Mutating a minibinder against ribosome-binding factor A

The starting design is a pair of helices lying against ribosome-binding factor A, a bacterial protein that assists ribosome maturation.

Target: MDVHFKRTDRVAEQIQKSLAMLIQKSLKDPRLGMITVNEVRVTKDLAYADVYFSVFPDEHAKQTELLLSNASSFLRKQLALELSTRITPKLRFRFDASLAQGEKITRALMEGRQSPSSLEDDELGV

Starting design: SAKELADRLEKATLDAKIAFTKELNRLYKESGERRKKIEEIAAEFFELSDKMYDIVIELRAMQ

Folding the sequences together gives this model.
């Protein structure tokens, strides 16, 4: 099987799945809310994994982010036992306010693309 | 295949958790004295989602 180009995607999927379980089963801190690991993005060199999470109640978001960051070395060690790679990325936890995804309309989007003229999406509509 | 079914179930479960968490937080902020009931519903939902992930694991083990 030759899947070179999917290695980072596969690693990100493995991390997302494993972290969801590890956080729920291994972190017994009652200050943690109910966490969902929404998405993991891994850098190409496997040095970092950006872990976007949501939490209920979200009034716990700052506390939860801090607790997860403080546990990151522990979680990374547990994760290394489950990954098939020799290198396990360092974990960076980011609270995923839906704002970050829904409000990607902030400025960064404006600088991209303006134009080619794919005029109007004729058939596809989007 | 069992792998495709597992992938579809895992994705559907994640999407449901994300959407439900957003709506639970909205209700929680509005509810005042019903916050305990919402917490119980949340706990039940997350427990069920854990069982769905267990099924995903079993499907993948069938390879």
């Amino acid at each position: 099987m030759d899947v070179h180009f999917k290695r980072t995607d596969r690693v990100a999927e493995q991390i997302q799945k494993s972290l969801a379980m590890l956080i729920q089963k291994s972190l017994k801190d009652p200050r943690l809310g109910m966490i969902t690991v929404n998405e993991v993005r891994v850098t190409k060199d496997l040095a970092y994994a950006d872990v976007y999470f949501s939490v209920f109640p979200d009034e716990h978001a700052k506390q939860t982010e801090l607790l997860l960051s403080n546990a990151s070395s522990f979680l990374r060690k547990q994760l290394a036992l489950e990954l098939s790679t020799r290198i396990t990325p360092k974990l960076r936890f980011r609270f995923d306010a839906s704002l970050a995804q829904g409000e990607k309309i902030t400025r960064a989007l404006m600088e991209g693309r303006q134009s080619p003229s794919s005029l109007e999406d004729d058939e596809l509509g989007v | 295949s069992a792998k495709e079914l597992a992938d579809r179930l895992e994705k559907a479960t994640l999407d449901a958790k994300i959407a439900f968490t957003k709506e639970l937080n909205r209700l929680y902020k509005e509810s005042g004295e019903r916050r305990k009931k919402i917490e119980e519903i949340a706990a039940e939902f997350f427990e069920l989602s854990d069982k769905m992930y267990d099924i995903v694991i079993e499907l993948r083990a069938m390879q």

Binder Leu24, Tyr28, Ile38 and Ala42 gather around target Phe56, while binder Lys29 and Arg35 form salt bridges with target Asp58 and Glu59. Further along, binder Glu10 and Asp50 meet a target helix at Lys17 and Gln24. All structures and binding effects here are computed from models, not measured. Each trial mutates the parent sequence, meaning the best binder so far.

Trial 1. Binder Leu14 grazes target Gln16 and the strand at Thr36, Leu24 rests on target Phe56, and Ile57 brushes target Met21. Do Leu14 to Ile, Leu24 to Glu and Ile57 to Leu together affect binding? Prediction: yes, they weaken it greatly. No reliable pose emerges. A carboxylate against an aromatic ring is a plausible culprit, though the mutations are not separated. The parent stays.

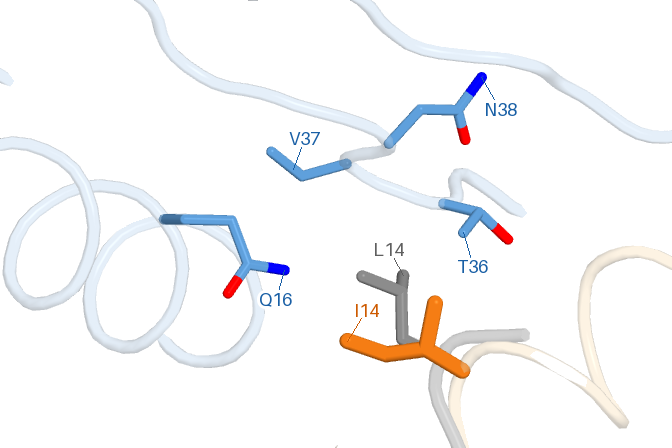
Leu14 to Ile, overlaid on the parent's pose near target Gln16, Thr36, Val37 and Asn38, with the old side chain gray, the new orange and target residues blue. In every panel, a dashed line is a polar contact in that particular model; some don't hold up in repeat predictions, and the text doesn't count them.

Trial 2. Binder Ile57, on the second helix, only skims target Met21. Which way does affinity move with Ile57 to Leu alone? Prediction: it stays about level. Leucine settles against Met21, but this exchange of similar hydrophobic groups apparently adds little. Ile57 is retained.

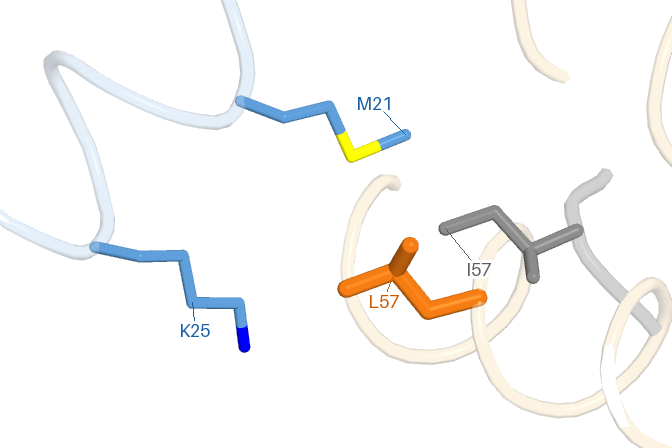
Ile57 to Leu beside target Met21 and Lys25.

Trial 3. Binder Leu24 contacts target Phe56, Glu39 grazes target Met34 and Phe56, and Ala42 lies against both. True or false: combining Leu24 to Met, Glu39 to Pro and Ala42 to Arg loosens binding. Prediction: false; binding is roughly equal. Met24 and Arg42 keep their predecessors' partners, while Pro39 has none. The pose shifts, gaining a hydrogen bond to target Gln24 but losing the salt bridge to Glu59, so gains and losses may cancel. The parent stands.

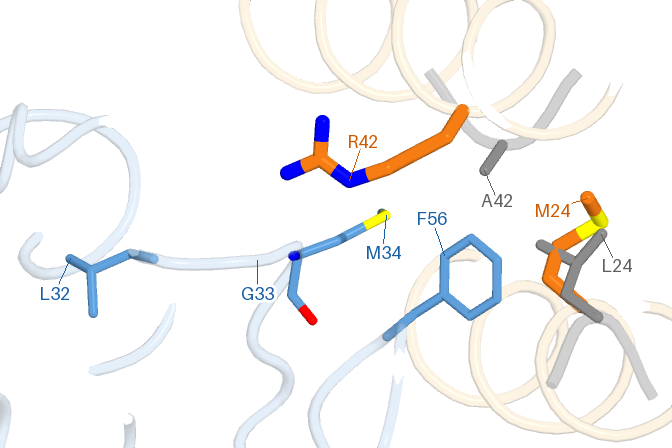
Ala42 to Arg and Leu24 to Met near target Met34 and Phe56.

Trial 4. Binder Glu10, on the first helix, leans on target Lys17. Does Glu10 to Gln do anything to binding? Prediction: yes, it strengthens it greatly. Gln10 keeps that contact and hydrogen-bonds to the lysine's backbone, probably because an amide can donate a hydrogen bond where a carboxylate cannot. The binder resettles: its Lys17 replaces Asp50 in bonding to target Gln24, its Leu14 meets target Gln16 and Lys17, and its Arg60 no longer crowds the like-charged target Lys17. This becomes the parent sequence.

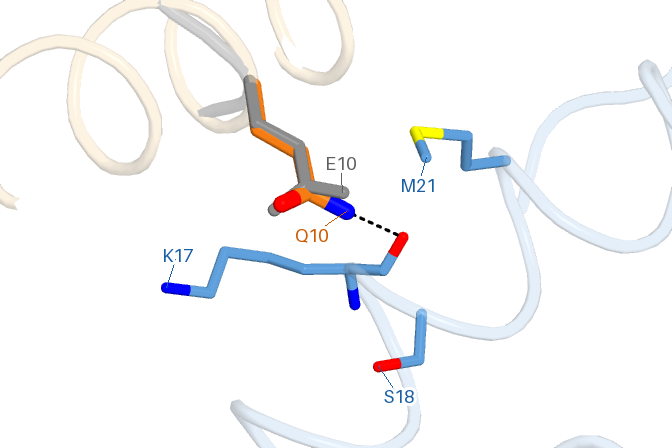
Glu10 to Gln near target Lys17, Ser18 and Met21, with the old binder overlaid on the new pose.

Trial 5. Binder Lys22 grazes target Gln101, Asp50 forms a salt bridge with target Lys25, and Tyr53 covers target Ala20, Met21 and Gln24. Where does affinity go with Lys22 to Leu, Asp50 to Glu and Tyr53 to Leu? Prediction: sharply downward. In a shifted pose, Leu22 touches target Glu103, Glu50 meets Gln24 without the salt bridge, and Leu53 hardly reaches the target. Losing the charge pair and the broad ring could both matter. None is kept.

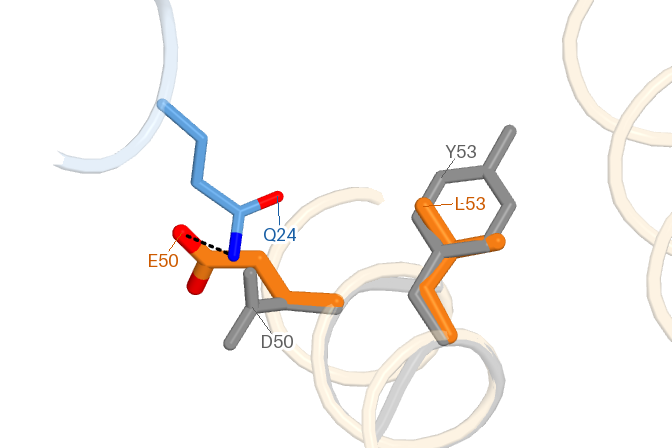
Asp50 to Glu and Tyr53 to Leu near target Gln24, with the old binder overlaid on the new pose.

Trial 6. Binder Ile57 now rests on target Met21. True or false: Ile57 to Lys makes binding less tight. Prediction: false; it is about the same. Lysine also lies against Met21, presumably using its hydrocarbon stem while its charge stays in water. The parent is unchanged.

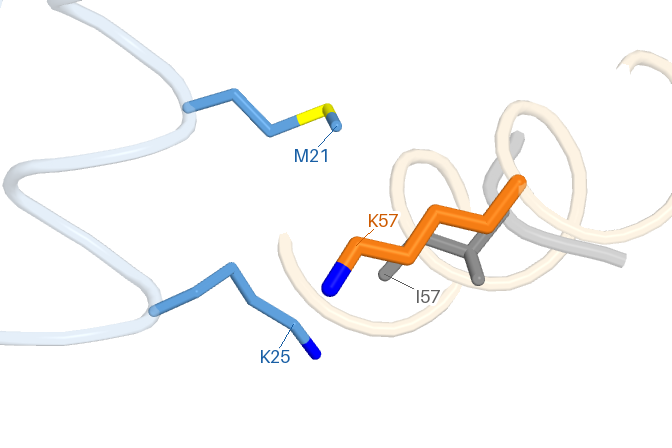
Ile57 to Lys beside target Met21 and Lys25.

Trial 7. Binder Lys17 hydrogen-bonds to target Gln24 and lies along target Thr36. Does Lys17 to Phe alter binding? Prediction: yes, it weakens it. The ring touches target Gln24, Met34 and Thr36 but cannot supply the hydrogen bond, which seems to be worth more than the added packing. Lys17 stays.

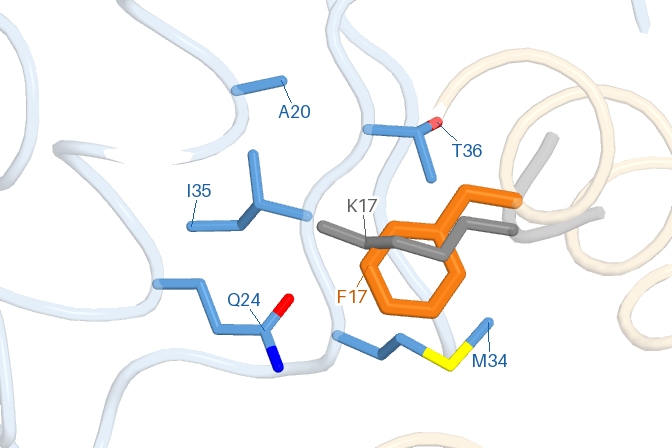
Lys17 to Phe among target Gln24, Met34 and Thr36.

Trial 8. Binder Leu24 sits against target Phe56. In which direction does Leu24 to Arg move affinity? Prediction: steeply downward. The model finds no dependable pose, suggesting that this hydrophobic spot cannot accommodate a long, charged side chain. The mutation is dropped.

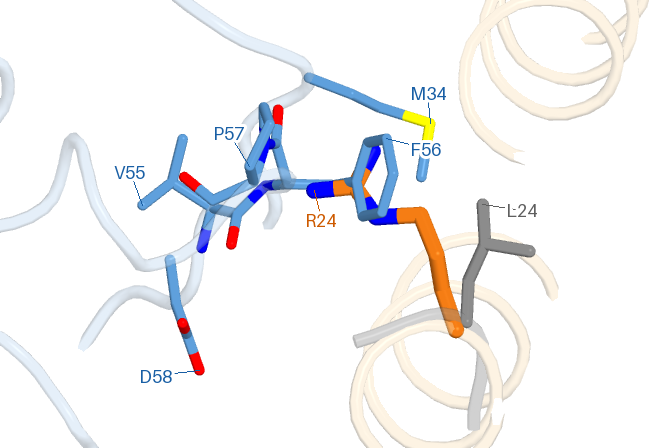
Leu24 to Arg, overlaid on the parent's pose near target Met34 and Phe56.

Trial 9. Binder Leu14 presses on target Gln16 and Lys17. True or false: the Leu14 to Gln variant binds less tightly than its parent. Prediction: true. Glutamine only brushes target Gln16, Ala20 and Thr36. Binder Asp7 gains a salt bridge to target Lys17, but binder Arg60 again nears that positive charge. Leucine probably suits the hydrocarbon stems of these polar target residues better, and it remains.

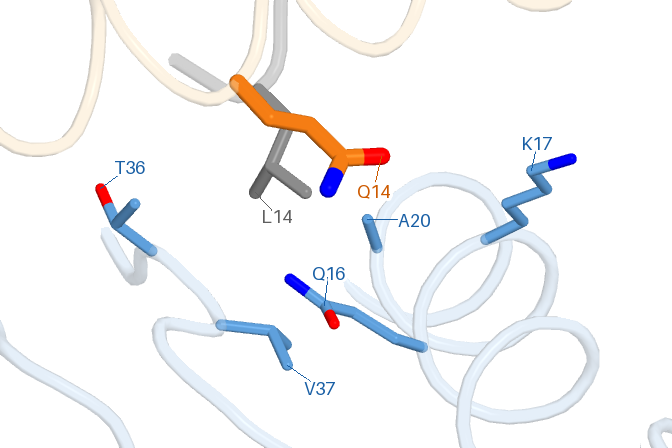
Leu14 to Gln near target Gln16, Lys17, Ala20 and Thr36.

Trial 10. Binder Lys22 skims target Gln101, Ser49 hydrogen-bonds to target Gln24, and Asp50 pairs with target Lys25. Do Lys22 to Leu, Ser49 to Ala and Asp50 to Leu change binding? Prediction: yes, they weaken it greatly. Leu22 finds target Leu99 and Ala100, Leu50 lies on Gln24 and Lys25, and Ala49 scarcely touches Gln24. The new packing apparently cannot replace the lost hydrogen bond and salt bridge. The parent is kept.

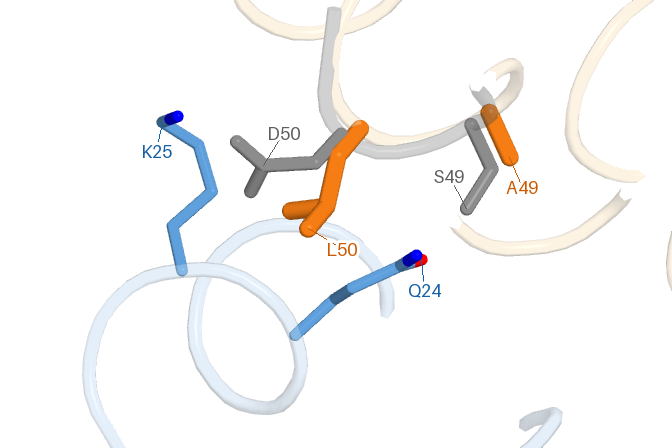
Asp50 to Leu and Ser49 to Ala beside target Gln24 and Lys25.

Trial 11. Binder Leu24 still contacts target Phe56. Which way does affinity move with Leu24 to Ala? Prediction: downward. Alanine still touches the ring, but the pose shifts and binder Leu14 loses target Gln16 and Lys17. Bulk at position 24 may help hold the whole helix in place. Leu24 is retained.

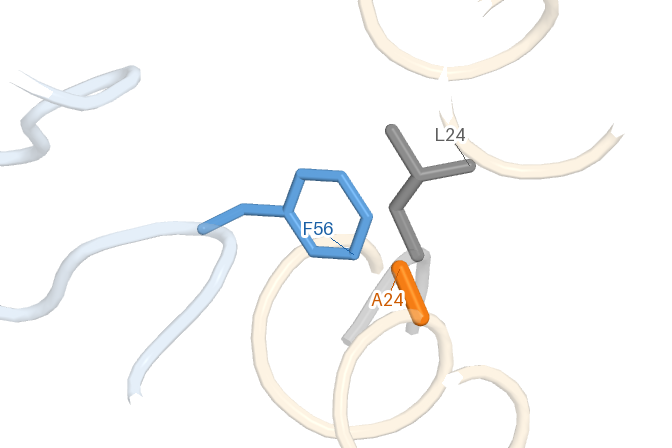
Leu24 to Ala beside target Phe56.

Trial 12. Binder Lys3 has no lasting target contact, Leu24 touches target Phe56, and Phe46 lies on target Met34 while its backbone hydrogen-bonds to target Gln24. True or false: combining Lys3 to Arg, Leu24 to Phe and Phe46 to His loosens binding. Prediction: false; it binds more tightly. Phe24 spans Met34 and Phe56, His46 keeps the old contacts and adds packing against Gln24, and Arg3 stays clear of the interface. Either ring could be responsible, as neither is tested alone. All three enter the parent sequence.

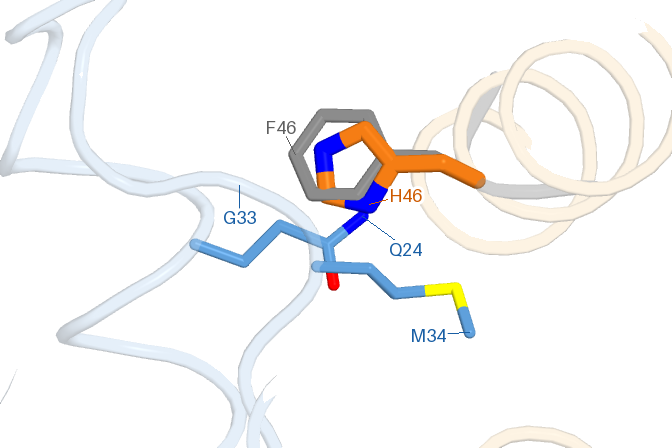
Phe46 to His near target Gln24, Gly33 and Met34.

Trial 13. Binder Ser49 hydrogen-bonds to target Gln24. Does Ser49 to Asp have any effect on binding? Prediction: yes, it weakens it greatly. Aspartate loses the bond, binder Tyr53 comes off Gln24, and binder His46 leaves target Met34. The site seems to favor a small hydroxyl over a larger, charged group. Ser49 stays.

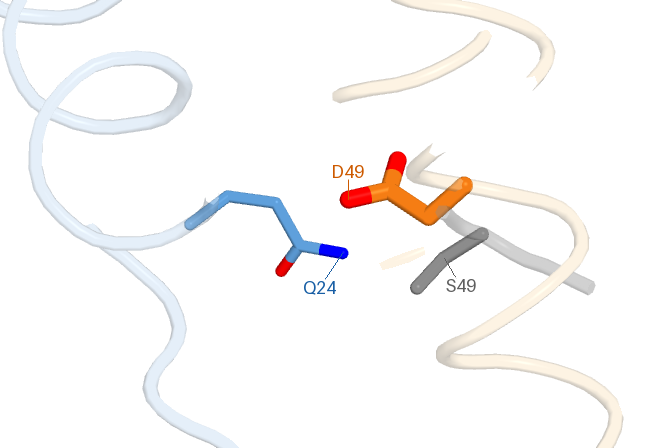
Ser49 to Asp beside target Gln24.

Trial 14. Binder Leu14 contacts target Gln16 and Lys17, Asn25 hydrogen-bonds to the backbone of target Val55 and Asp58, and Val56 touches target Met21. Where does affinity go with Leu14 to Glu, Asn25 to Glu and Val56 to Ala? Prediction: far downward. Glu14 moves to target Ala20, and Ala56 loses contact. Glu25 keeps the Asp58 backbone bond but loses the one to Val55 and brings negative charge close to Asp58. Any of these could contribute. The parent stands.

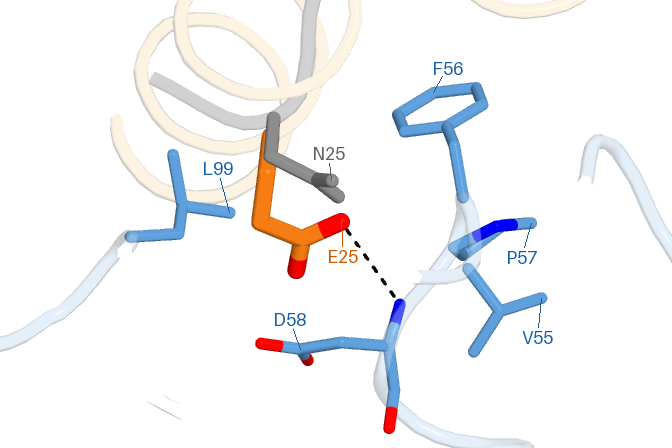
Asn25 to Glu near target Val55, Phe56, Pro57 and Asp58.

Trial 15. Binder Leu14 rests on target Gln16 and Lys17, and Ile57 on target Met21. Binder Lys17 hydrogen-bonds to target Gln24 and the Ile35 backbone. True or false: Leu14 to Ile, Lys17 to Ile and Ile57 to Leu together loosen binding. Prediction: true, by a wide margin. Ile14 trades Gln16 for target Ala20, Ile17 touches only target Thr36, and Leu57 stays on Met21. Since Ile57 to Leu is neutral in trial 2, suspicion falls on the other two, especially the loss of lysine's hydrogen bonds. None is carried forward.

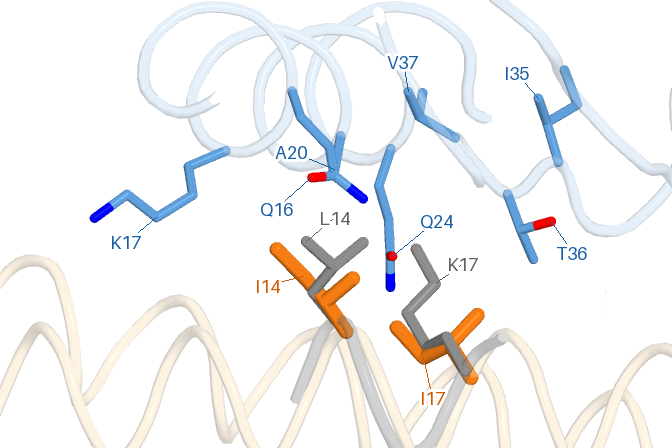
Leu14 to Ile and Lys17 to Ile near target Gln16, Lys17, Gln24 and Ile35.

Trial 16. Binder His46 contacts target Gln24 and Met34, Ser49 hydrogen-bonds to Gln24, and Asp50 pairs with target Lys25. Do His46 to Phe, Ser49 to Ala and Asp50 to Thr affect binding? Prediction: yes, they weaken it greatly. Phe46 keeps its backbone bond but stops packing on Gln24, and Ala49 hardly reaches that residue. Thr50 hydrogen-bonds to Gln24, which apparently does not make up for the lost serine bond and salt bridge. The parent is retained.

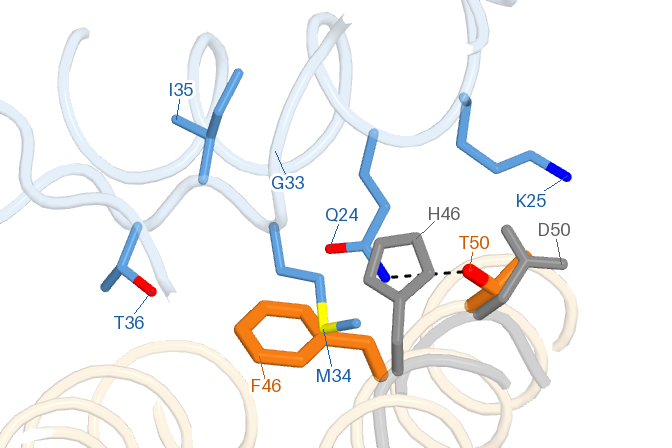
His46 to Phe and Asp50 to Thr near target Gln24, Lys25 and Met34.

The best design is the one from trial 12, carrying Lys3 to Arg, Glu10 to Gln, Leu24 to Phe and Phe46 to His. It is predicted to bind far more tightly than the starting design, with a confidently modelled interface.

Final design: SARELADRLQKATLDAKIAFTKEFNRLYKESGERRKKIEEIAAEFHELSDKMYDIVIELRAMQ

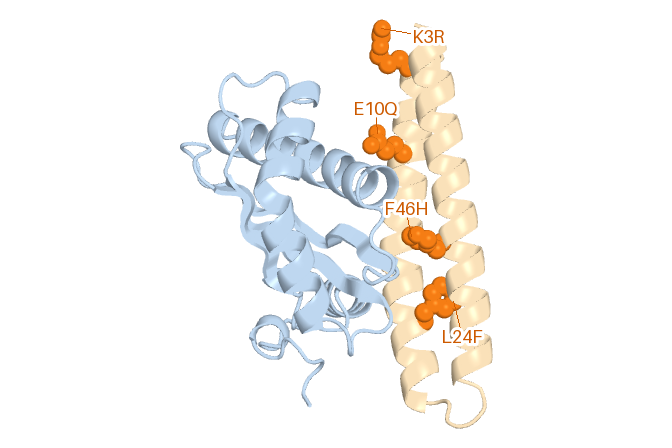
The whole final complex, with the target pale blue, the binder pale orange and the side chains that differ from the start as orange spheres.

The predictions favor a sizeable hydrophobic side chain at binder position 24, against target Met34 and Phe56; avoid charge or alanine there. Along the target helix, they favor glutamine at binder position 10 to bond with the Lys17 backbone, and leucine at 14 for packing. Around target Gln24 they favor hydrogen bonding from binder Lys17 and Ser49, so avoid a hydrophobic residue at the former and aspartate at the latter. Binder position 57 tolerates isoleucine, leucine or lysine.

With less certainty, because they change only in combinations, the predictions favor binder His46 and Tyr53 against target Gln24, Asp50 paired with target Lys25, and an uncharged Asn25 beside target Asp58. Throughout, they disfavor giving up these polar partnerships for extra hydrophobic contact.